Engineer: The target is glutaredoxin from Endozoicomonas: MFKLKTVMLFLLALFVYQKWDLINNYFNPPPDFSVQHGGKVILYSAEWCGYCKETRKLLEHQNIPFYEYDIEKSAEGFKQFKRLKGKGVPLVFIGGEVVRGYDPSQILRLANEH

The starting nanobody, numbered sequentially along its chain: QVQLQESGGGLVQAGGSLRLSCAASGNDDDLIMLGWYRQAPGKEREFVAAIDYGGGADYADSVKGRFTISRDNAKNTVYLQMNSLKPEDTAVYYCASFMKKYWGQGTQVTVSS

Predicted starting complex, target first:
Amino acid sequence: MFKLKTVMLFLLALFVYQKWDLINNYFNPPPDFSVQHGGKVILYSAEWCGYCKETRKLLEHQNIPFYEYDIEKSAEGFKQFKRLKGKGVPLVFIGGEVVRGYDPSQILRLANEH
Amino acid sequence: QVQLQESGGGLVQAGGSLRLSCAASGNDDDLIMLGWYRQAPGKEREFVAAIDYGGGADYADSVKGRFTISRDNAKNTVYLQMNSLKPEDTAVYYCASFMKKYWGQGTQVTVSS
């Protein structure tokens, strides 16, 4: 019986299970539309969206360069939003990751890492 | 291809409450955002509230704290709970889809003094 090999395979399976989101993002990263905008953060928004205003204010206050699409006015913006599997606004593409909804702490974390 | 059907309008005294419903059907892309708009006589149609598929919501300043929008994604139905109604809230209320591409028929809300 290969007891050591069995234990090692079990530990590997536990590691994959615990880190699945990191592993999946590494092999299936979200599309990087920021290359069209000089690597800037991208904000997907709608005119009525108060949390989009708060997100914009955060990016401006922190001097984080960004490009903004209004997904109701921009066909390209809506296409990108769908490809990022957007379900609501704000949606922020930053540091190769997608921040969904109003999440200032995640935005600040990702901005500081990149 | 998108159908929006409003209900729940009526006559109410100032300070009262009404709940509007908008039953929606159609393409998922057109239903990713749904909103309420209103038009009073002699005025332009104005934004009241909107909600996205994820439950993110916002309101016009004139209704914040009094109106609550909510959404049941399983039923594709959006609700507008209107509390502390004022005569200034008298209007035809319309449900609208993403990009304001499709509109319901409207439901009359009348708030008497």
């Amino acid at each position: 019986m290969f007891k050591l090999k069995t234990v090692m395979l079990f530990l590997l399976a536990l590691f994959v299970y615990q880190k699945w989101d990191l592993i999946n993002n590494y092999f299936n990263p979200p599309p990087d539309f920021s290359v069209q905008h000089g690597g800037k953060v991208i904000l997907y928004s709608a005119e009525w969206c108060g949390y989009c205003k708060e997100t914009r204010k955060l990016l401006e206050h922190q001097n984080i360069p960004f490009y903004e699409y209004d997904i109701e006015k921009s066909a390209e913006g809506f296409k990108q939003f769908k490809r990022l599997k957007g379900k609501g606004v704000p949606l922020v593409f930053i540091g190769g990751e997608v921040v969904r909804g109003y999440d200032p702490s995640q935005i600040l974390r990702l901005a500081n890492e990149h | 291809q998108v159908q929006l059907q409003e209900s729940g309008g009526g006559l109410v005294q100032a300070g009262g409450s009404l709940r509007l419903s908008c039953a929606a059907s159609g393409n998922d892309d057109d239903l990713i955002m749904l909103g309420w708009y209103r038009q009073a006589p002699g005025k332009e149609r104005e934004f009241v509230a909107a909600i996205d598929y994820g439950g993110g919501a916002d309101y016009a300043d004139s209704v914040k704290g009094r109106f609550t929008i909510s959404r049941d994604n399983a039923k594709n139905t959006v609700y507008l709970q209107m509390n502390s109604l004022k005569p200034e809230d008298t209007a035809v209320y319309y449900c609208a889809s993403f990009m304001k591409k499709y509109w319901g028929q409207g439901t009359q809300v009348t708030v008497s003094s």

Analyst: Every structure and every effect on binding here is a computed prediction, not a measurement.

Engineer: In the first round, does D52L in the binder's CDR2 improve predicted affinity?

Analyst: No, predicted affinity drops sharply. D52 rests against target G88 and hydrogen-bonds to the backbone of target V89. With leucine, no reliable binding mode emerges. Its side chain cannot hydrogen-bond, which suggests this spot needs a polar partner.

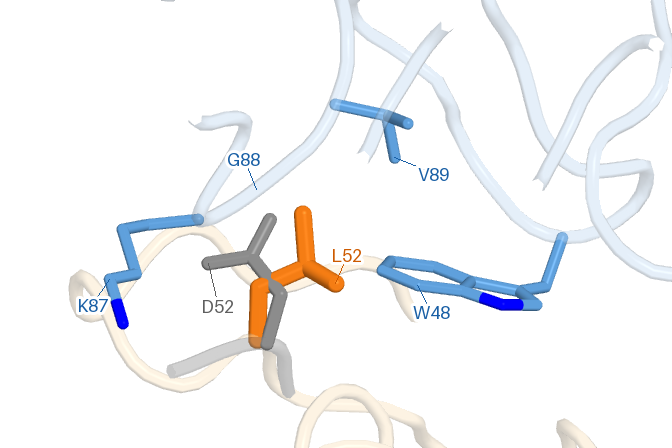
D52L overlaid on the parent's pose near target W48, K87, G88 and V89, with the old side chain gray, the new one orange and the target blue. Here and below, any dashes link polar atoms that lie close in one sampled model; the discussion ignores those that don't recur across predictions.

Engineer: Gain, loss or no change from G54S+G56N, both in CDR2?

Analyst: A predicted loss, with an uncertain pose. In the parent, G54 makes a backbone hydrogen bond with target K87, and G56 grazes target W48. Replacing glycines may restrict the loop's shape, but this pair cannot show which mutation matters.

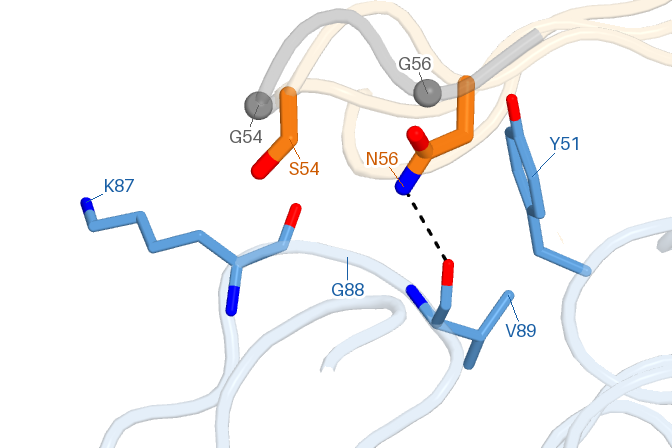
G54S+G56N near target Y51, K87, G88 and V89.

Engineer: Would L34M in CDR1 make the binder better?

Analyst: Probably, yes, and it becomes the parent. Neither residue touches the target consistently, so the effect may be indirect. Binder D29 gains packing against target K82, and D52 against target W48, while binder I32 and D58 lose touch with target F81 and C49, respectively.

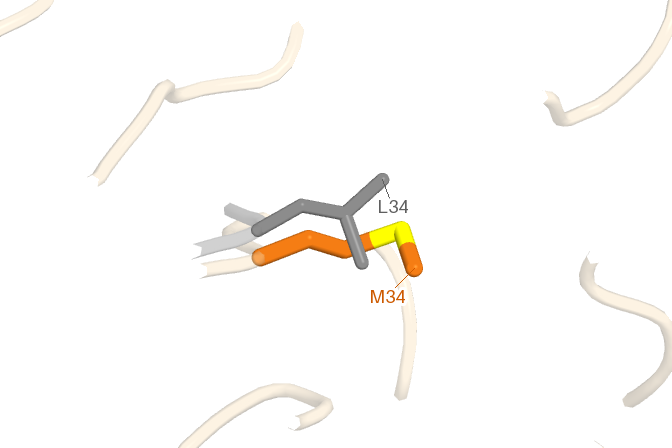
L34M, with no target residue close enough to draw.

Engineer: Does G56N alone leave the target bound more firmly than the parent does?

Analyst: No, far less firmly in the prediction, and the pose is unresolved. G56 only brushes target W48, so lost contact explains little. The loop may need glycine's small size or backbone freedom here.

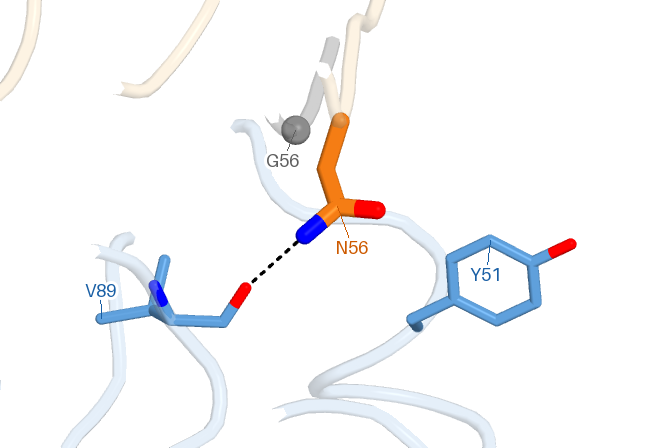
G56N near target Y51 and V89.

Engineer: Is binding better after D29E in CDR1, or not?

Analyst: It's predicted to be worse. Both acids lie against target F78 and K82 and form a salt bridge with that lysine. The contacts don't explain the drop, though glutamate's extra length may fit less comfortably.

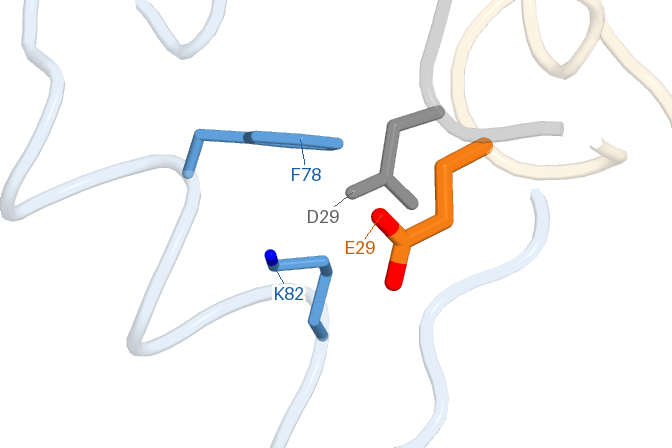
D29E beside target F78 and K82.

Engineer: Is the CDR3 variant M99K a stronger binder than the parent, or a weaker one?

Analyst: A stronger one, by prediction, so it is carried forward. Lysine still leans on target E72, although position 99's backbone hydrogen bond to it disappears, as does binder M33's contact with it. Positive charge near that acid may help, even with no salt bridge modelled.

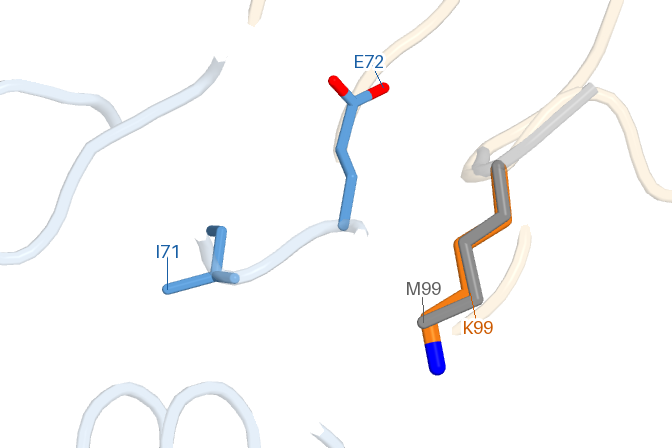
M99K beside target I71 and E72.

Engineer: Does I32L+G54E, spanning CDR1 and CDR2, raise affinity?

Analyst: Yes, predicted affinity improves, and both mutations stay. In the parent, I32 touches only target F78; leucine also reaches target F81 and K87, plausibly fitting the aromatic patch better. E54 trades glycine's backbone hydrogen bond with target K87 for packing on K87 and G88, putting an acid near a lysine. Binder M33 loses target A46. Neither mutation can be credited separately.

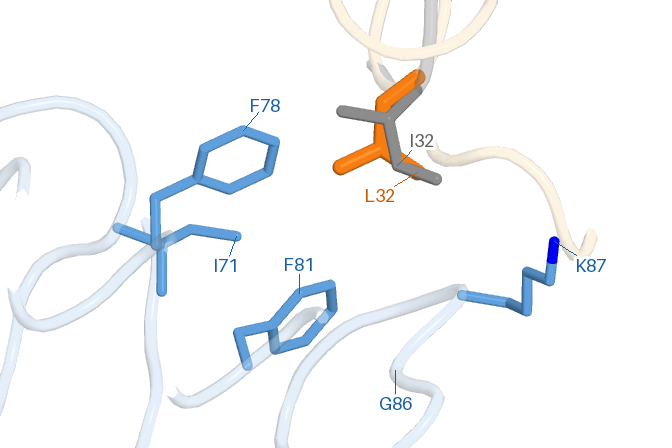
The I32L mutation among target I71, F78, F81, G86 and K87.

Engineer: Gain, loss or no change from M33F+K100R, in CDR1 and CDR3?

Analyst: A predicted gain, making this the parent. F33 keeps methionine's contacts with target W48, I71 and V89, a hydrophobic cluster that should suit a ring, and adds target E72. K100 has no lasting contact, whereas R100 forms a salt bridge with target E72. Binder L32 lets go of target K87. Either mutation, or both, could account for the gain.

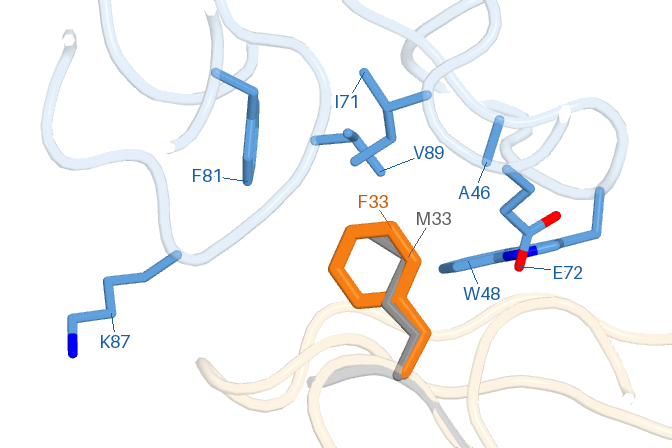
The M33F mutation among target A46, W48, I71, E72, F81, K87 and V89.

Engineer: Would D58M in CDR2 improve the binder?

Analyst: Probably not; it looks much worse. Methionine keeps contact with target W48 and adds C49, but gives up aspartate's hydrogen bond to the backbone of target G50. Binder F47 and D52 also lose target W48, and F33 loses target E72. Hydrophobic contact seems a poor substitute for that bond.

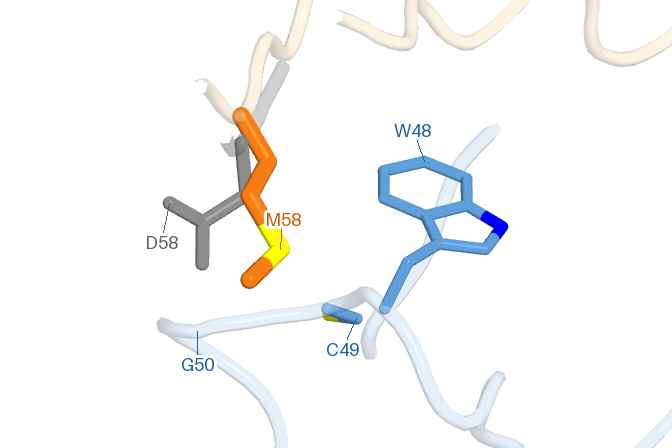
D58M beside target W48, C49 and G50.

Engineer: Is the target held more firmly with A50V in CDR2?

Analyst: No, the prediction has it held far less firmly. Both residues touch target W48, but valine's bulk may displace its neighbors. Binder F47 loses target W48, F98 loses target I71, and D58 loses its bond to target G50. New contacts from binder L32 and E54 to target K87 and G88 apparently don't compensate.

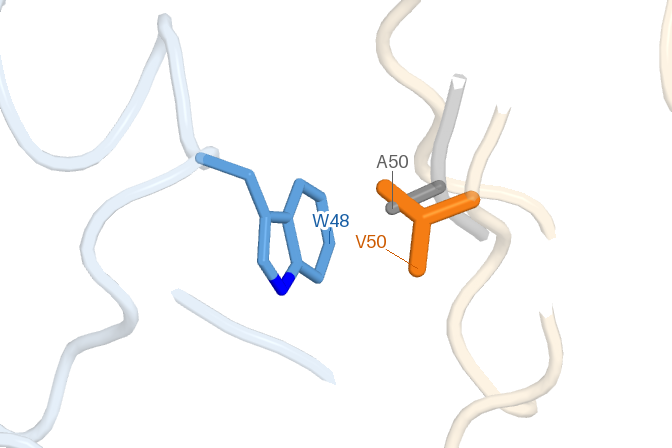
A50V against target W48.

Engineer: Is binding better after D58S, or not?

Analyst: Not better; it's predicted to be about the same, so the parent keeps D58. Serine preserves the packing on target W48 and the bond to target G50, and adds a bond to W48's backbone. Binder L32 and D52 lose target F81 and W48, respectively. Taken with methionine, this suggests hydrogen bonding matters more here than charge.

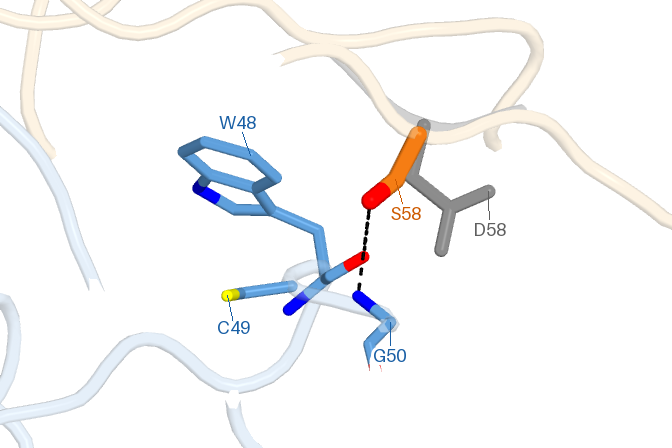
D58S beside target W48, C49 and G50.

Engineer: Which describes G56S+A57K in CDR2: stronger than the parent, or weaker?

Analyst: Much weaker, as modelled. Both positions skim target W48 before and after, S56 also brushes target V89, and binder L32 regains target K87. Those contacts don't account for the loss. It fits a preference for glycine at 56, but A57K could be responsible too.

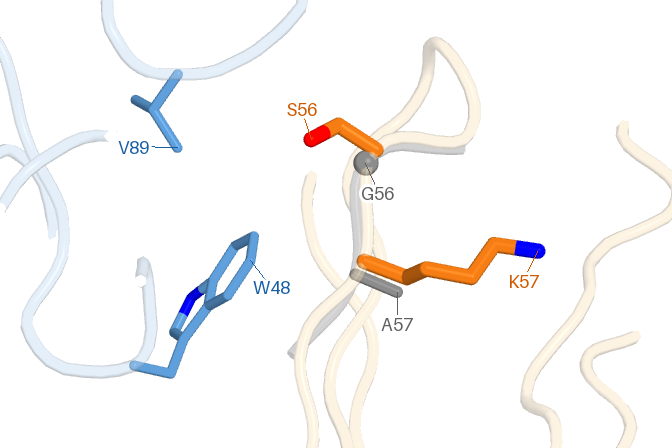
G56S+A57K near target W48 and V89.

Engineer: Does affinity improve with D29S+I51W, in CDR1 and CDR2?

Analyst: No, computed affinity falls steeply, and the binder has no dependable placement. Serine cannot reproduce D29's salt bridge with target K82. I51 hardly reaches target W48, and a bulky tryptophan there might distort the loop. The two effects can't be separated.

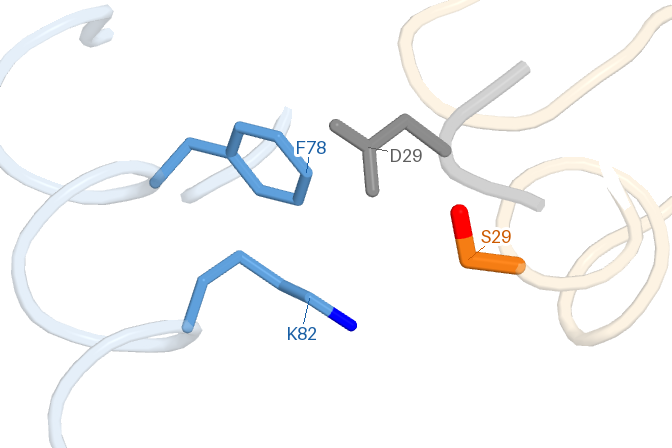
The D29S mutation beside target F78 and K82.

Engineer: Gain, loss or no change from F98Y in CDR3?

Analyst: A large predicted loss. F98 sits against target I71, E72 and F78. Tyrosine keeps the last two but exchanges packing on I71 for a hydrogen bond to its backbone, while binder L32 picks up target K87. The hydroxyl may be costly to accommodate in this largely hydrophobic spot, even with a bonding partner.

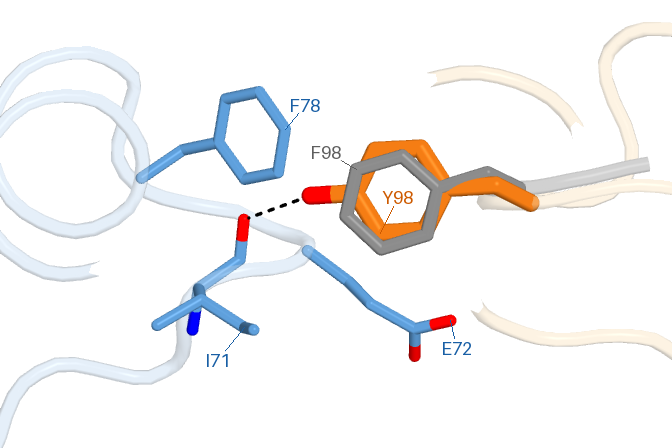
F98Y among target I71, E72 and F78.

Engineer: Would F33V+Y53R, in CDR1 and CDR2, make a better binder?

Analyst: Probably not; it looks far worse, with no trustworthy pose. Valine offers less surface than F33 to target W48, I71, E72 and V89. Y53 lies against target K87 and bonds to it backbone to backbone, so arginine could bring like charges together. Either might be the cause.

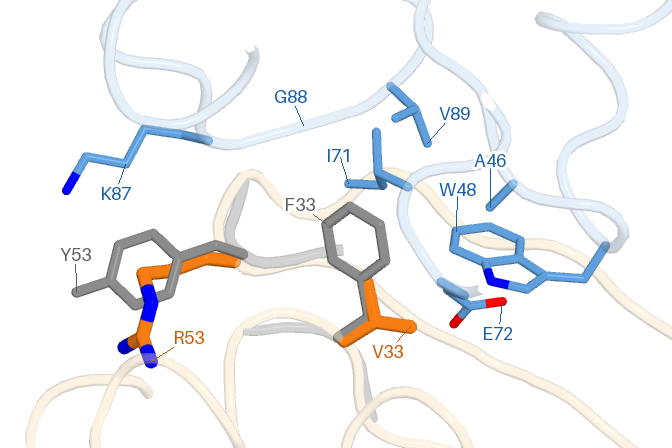
F33V+Y53R overlaid on the parent's pose near target A46, W48, I71, E72, K87, G88 and V89.

Engineer: Does K99W in CDR3 hold the target more firmly?

Analyst: No, it is expected to hold far less firmly. Lysine touches only target E72; tryptophan adds target I71, S74 and F78. But binder R100 loses its salt bridge with target E72, and target F81 switches from binder L32 to F33. Losing favorable charge interactions may outweigh the broader packing.

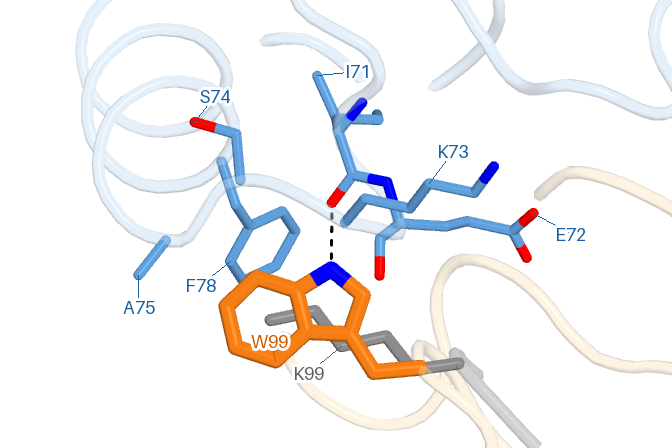
K99W near target I71, E72, K73, S74, A75 and F78.

Engineer: Is binding better after F33S in CDR1, or not?

Analyst: It's predicted to be much worse, and the pose is uncertain. Small, polar serine probably leaves unfilled the space F33 occupies among target W48, I71, E72 and V89. This single mutation supports a need for hydrophobic bulk at 33.

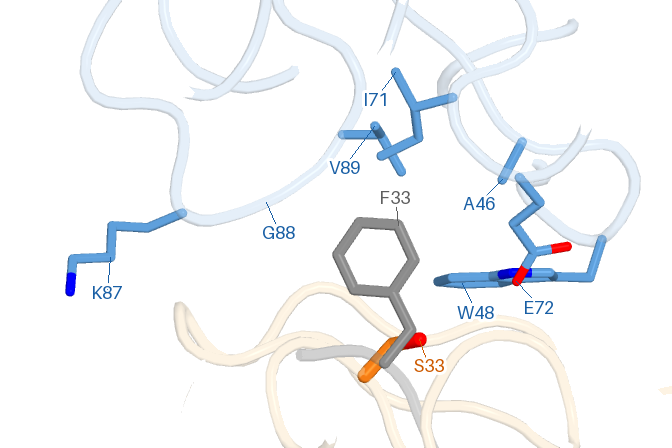
F33S near target A46, W48, I71, E72, K87, G88 and V89.

Engineer: Which design comes out best overall?

Analyst: The one carrying I32L+M33F+L34M+G54E+M99K+K100R. It is predicted to bind far better than the start, with a confidently modelled interface.

Its sequence: QVQLQESGGGLVQAGGSLRLSCAASGNDDDLLFMGWYRQAPGKEREFVAAIDYEGGADYADSVKGRFTISRDNAKNTVYLQMNSLKPEDTAVYYCASFKRKYWGQGTQVTVSS

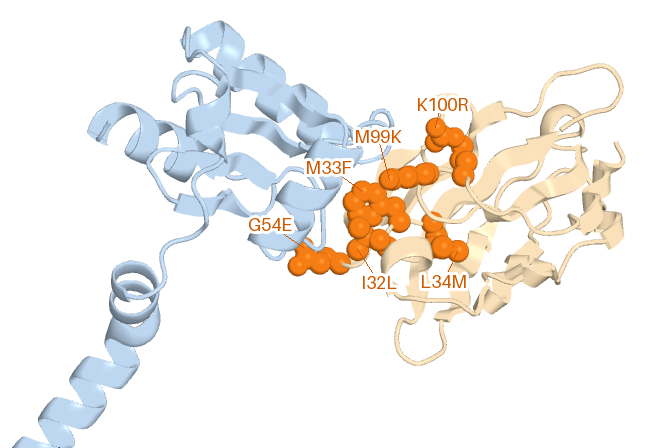
The final complex, with the target pale blue, the binder pale orange and side chains that differ from the start as orange spheres.

Engineer: So what does this target want from a binder?

Analyst: The predictions favor a hydrophobic center with well-placed polar groups around it. Binder F33, F98 and L32 together cover target W48, I71, V89, F78 and F81, while framework F47 and a small A50 fit against target W48. M34 seems to help indirectly.

Target loop backbone appears to want hydrogen-bond partners: binder D52 for V89, aspartate or serine at 58 for G50, and Y53's backbone for K87. Favored designs also match charges, with binder D29 at target K82, E54 near target K87, and K99 and R100 at target E72, though E54 and R100 appear only in paired mutations.

The predictions argue against hydrophobic replacements at binder 52 and 58, more bulk at 50, a small side chain at 33, a longer acid at 29, tyrosine at 98, tryptophan at 99 and replacing G56. Extra contacts are no sure benefit when existing ones are disturbed.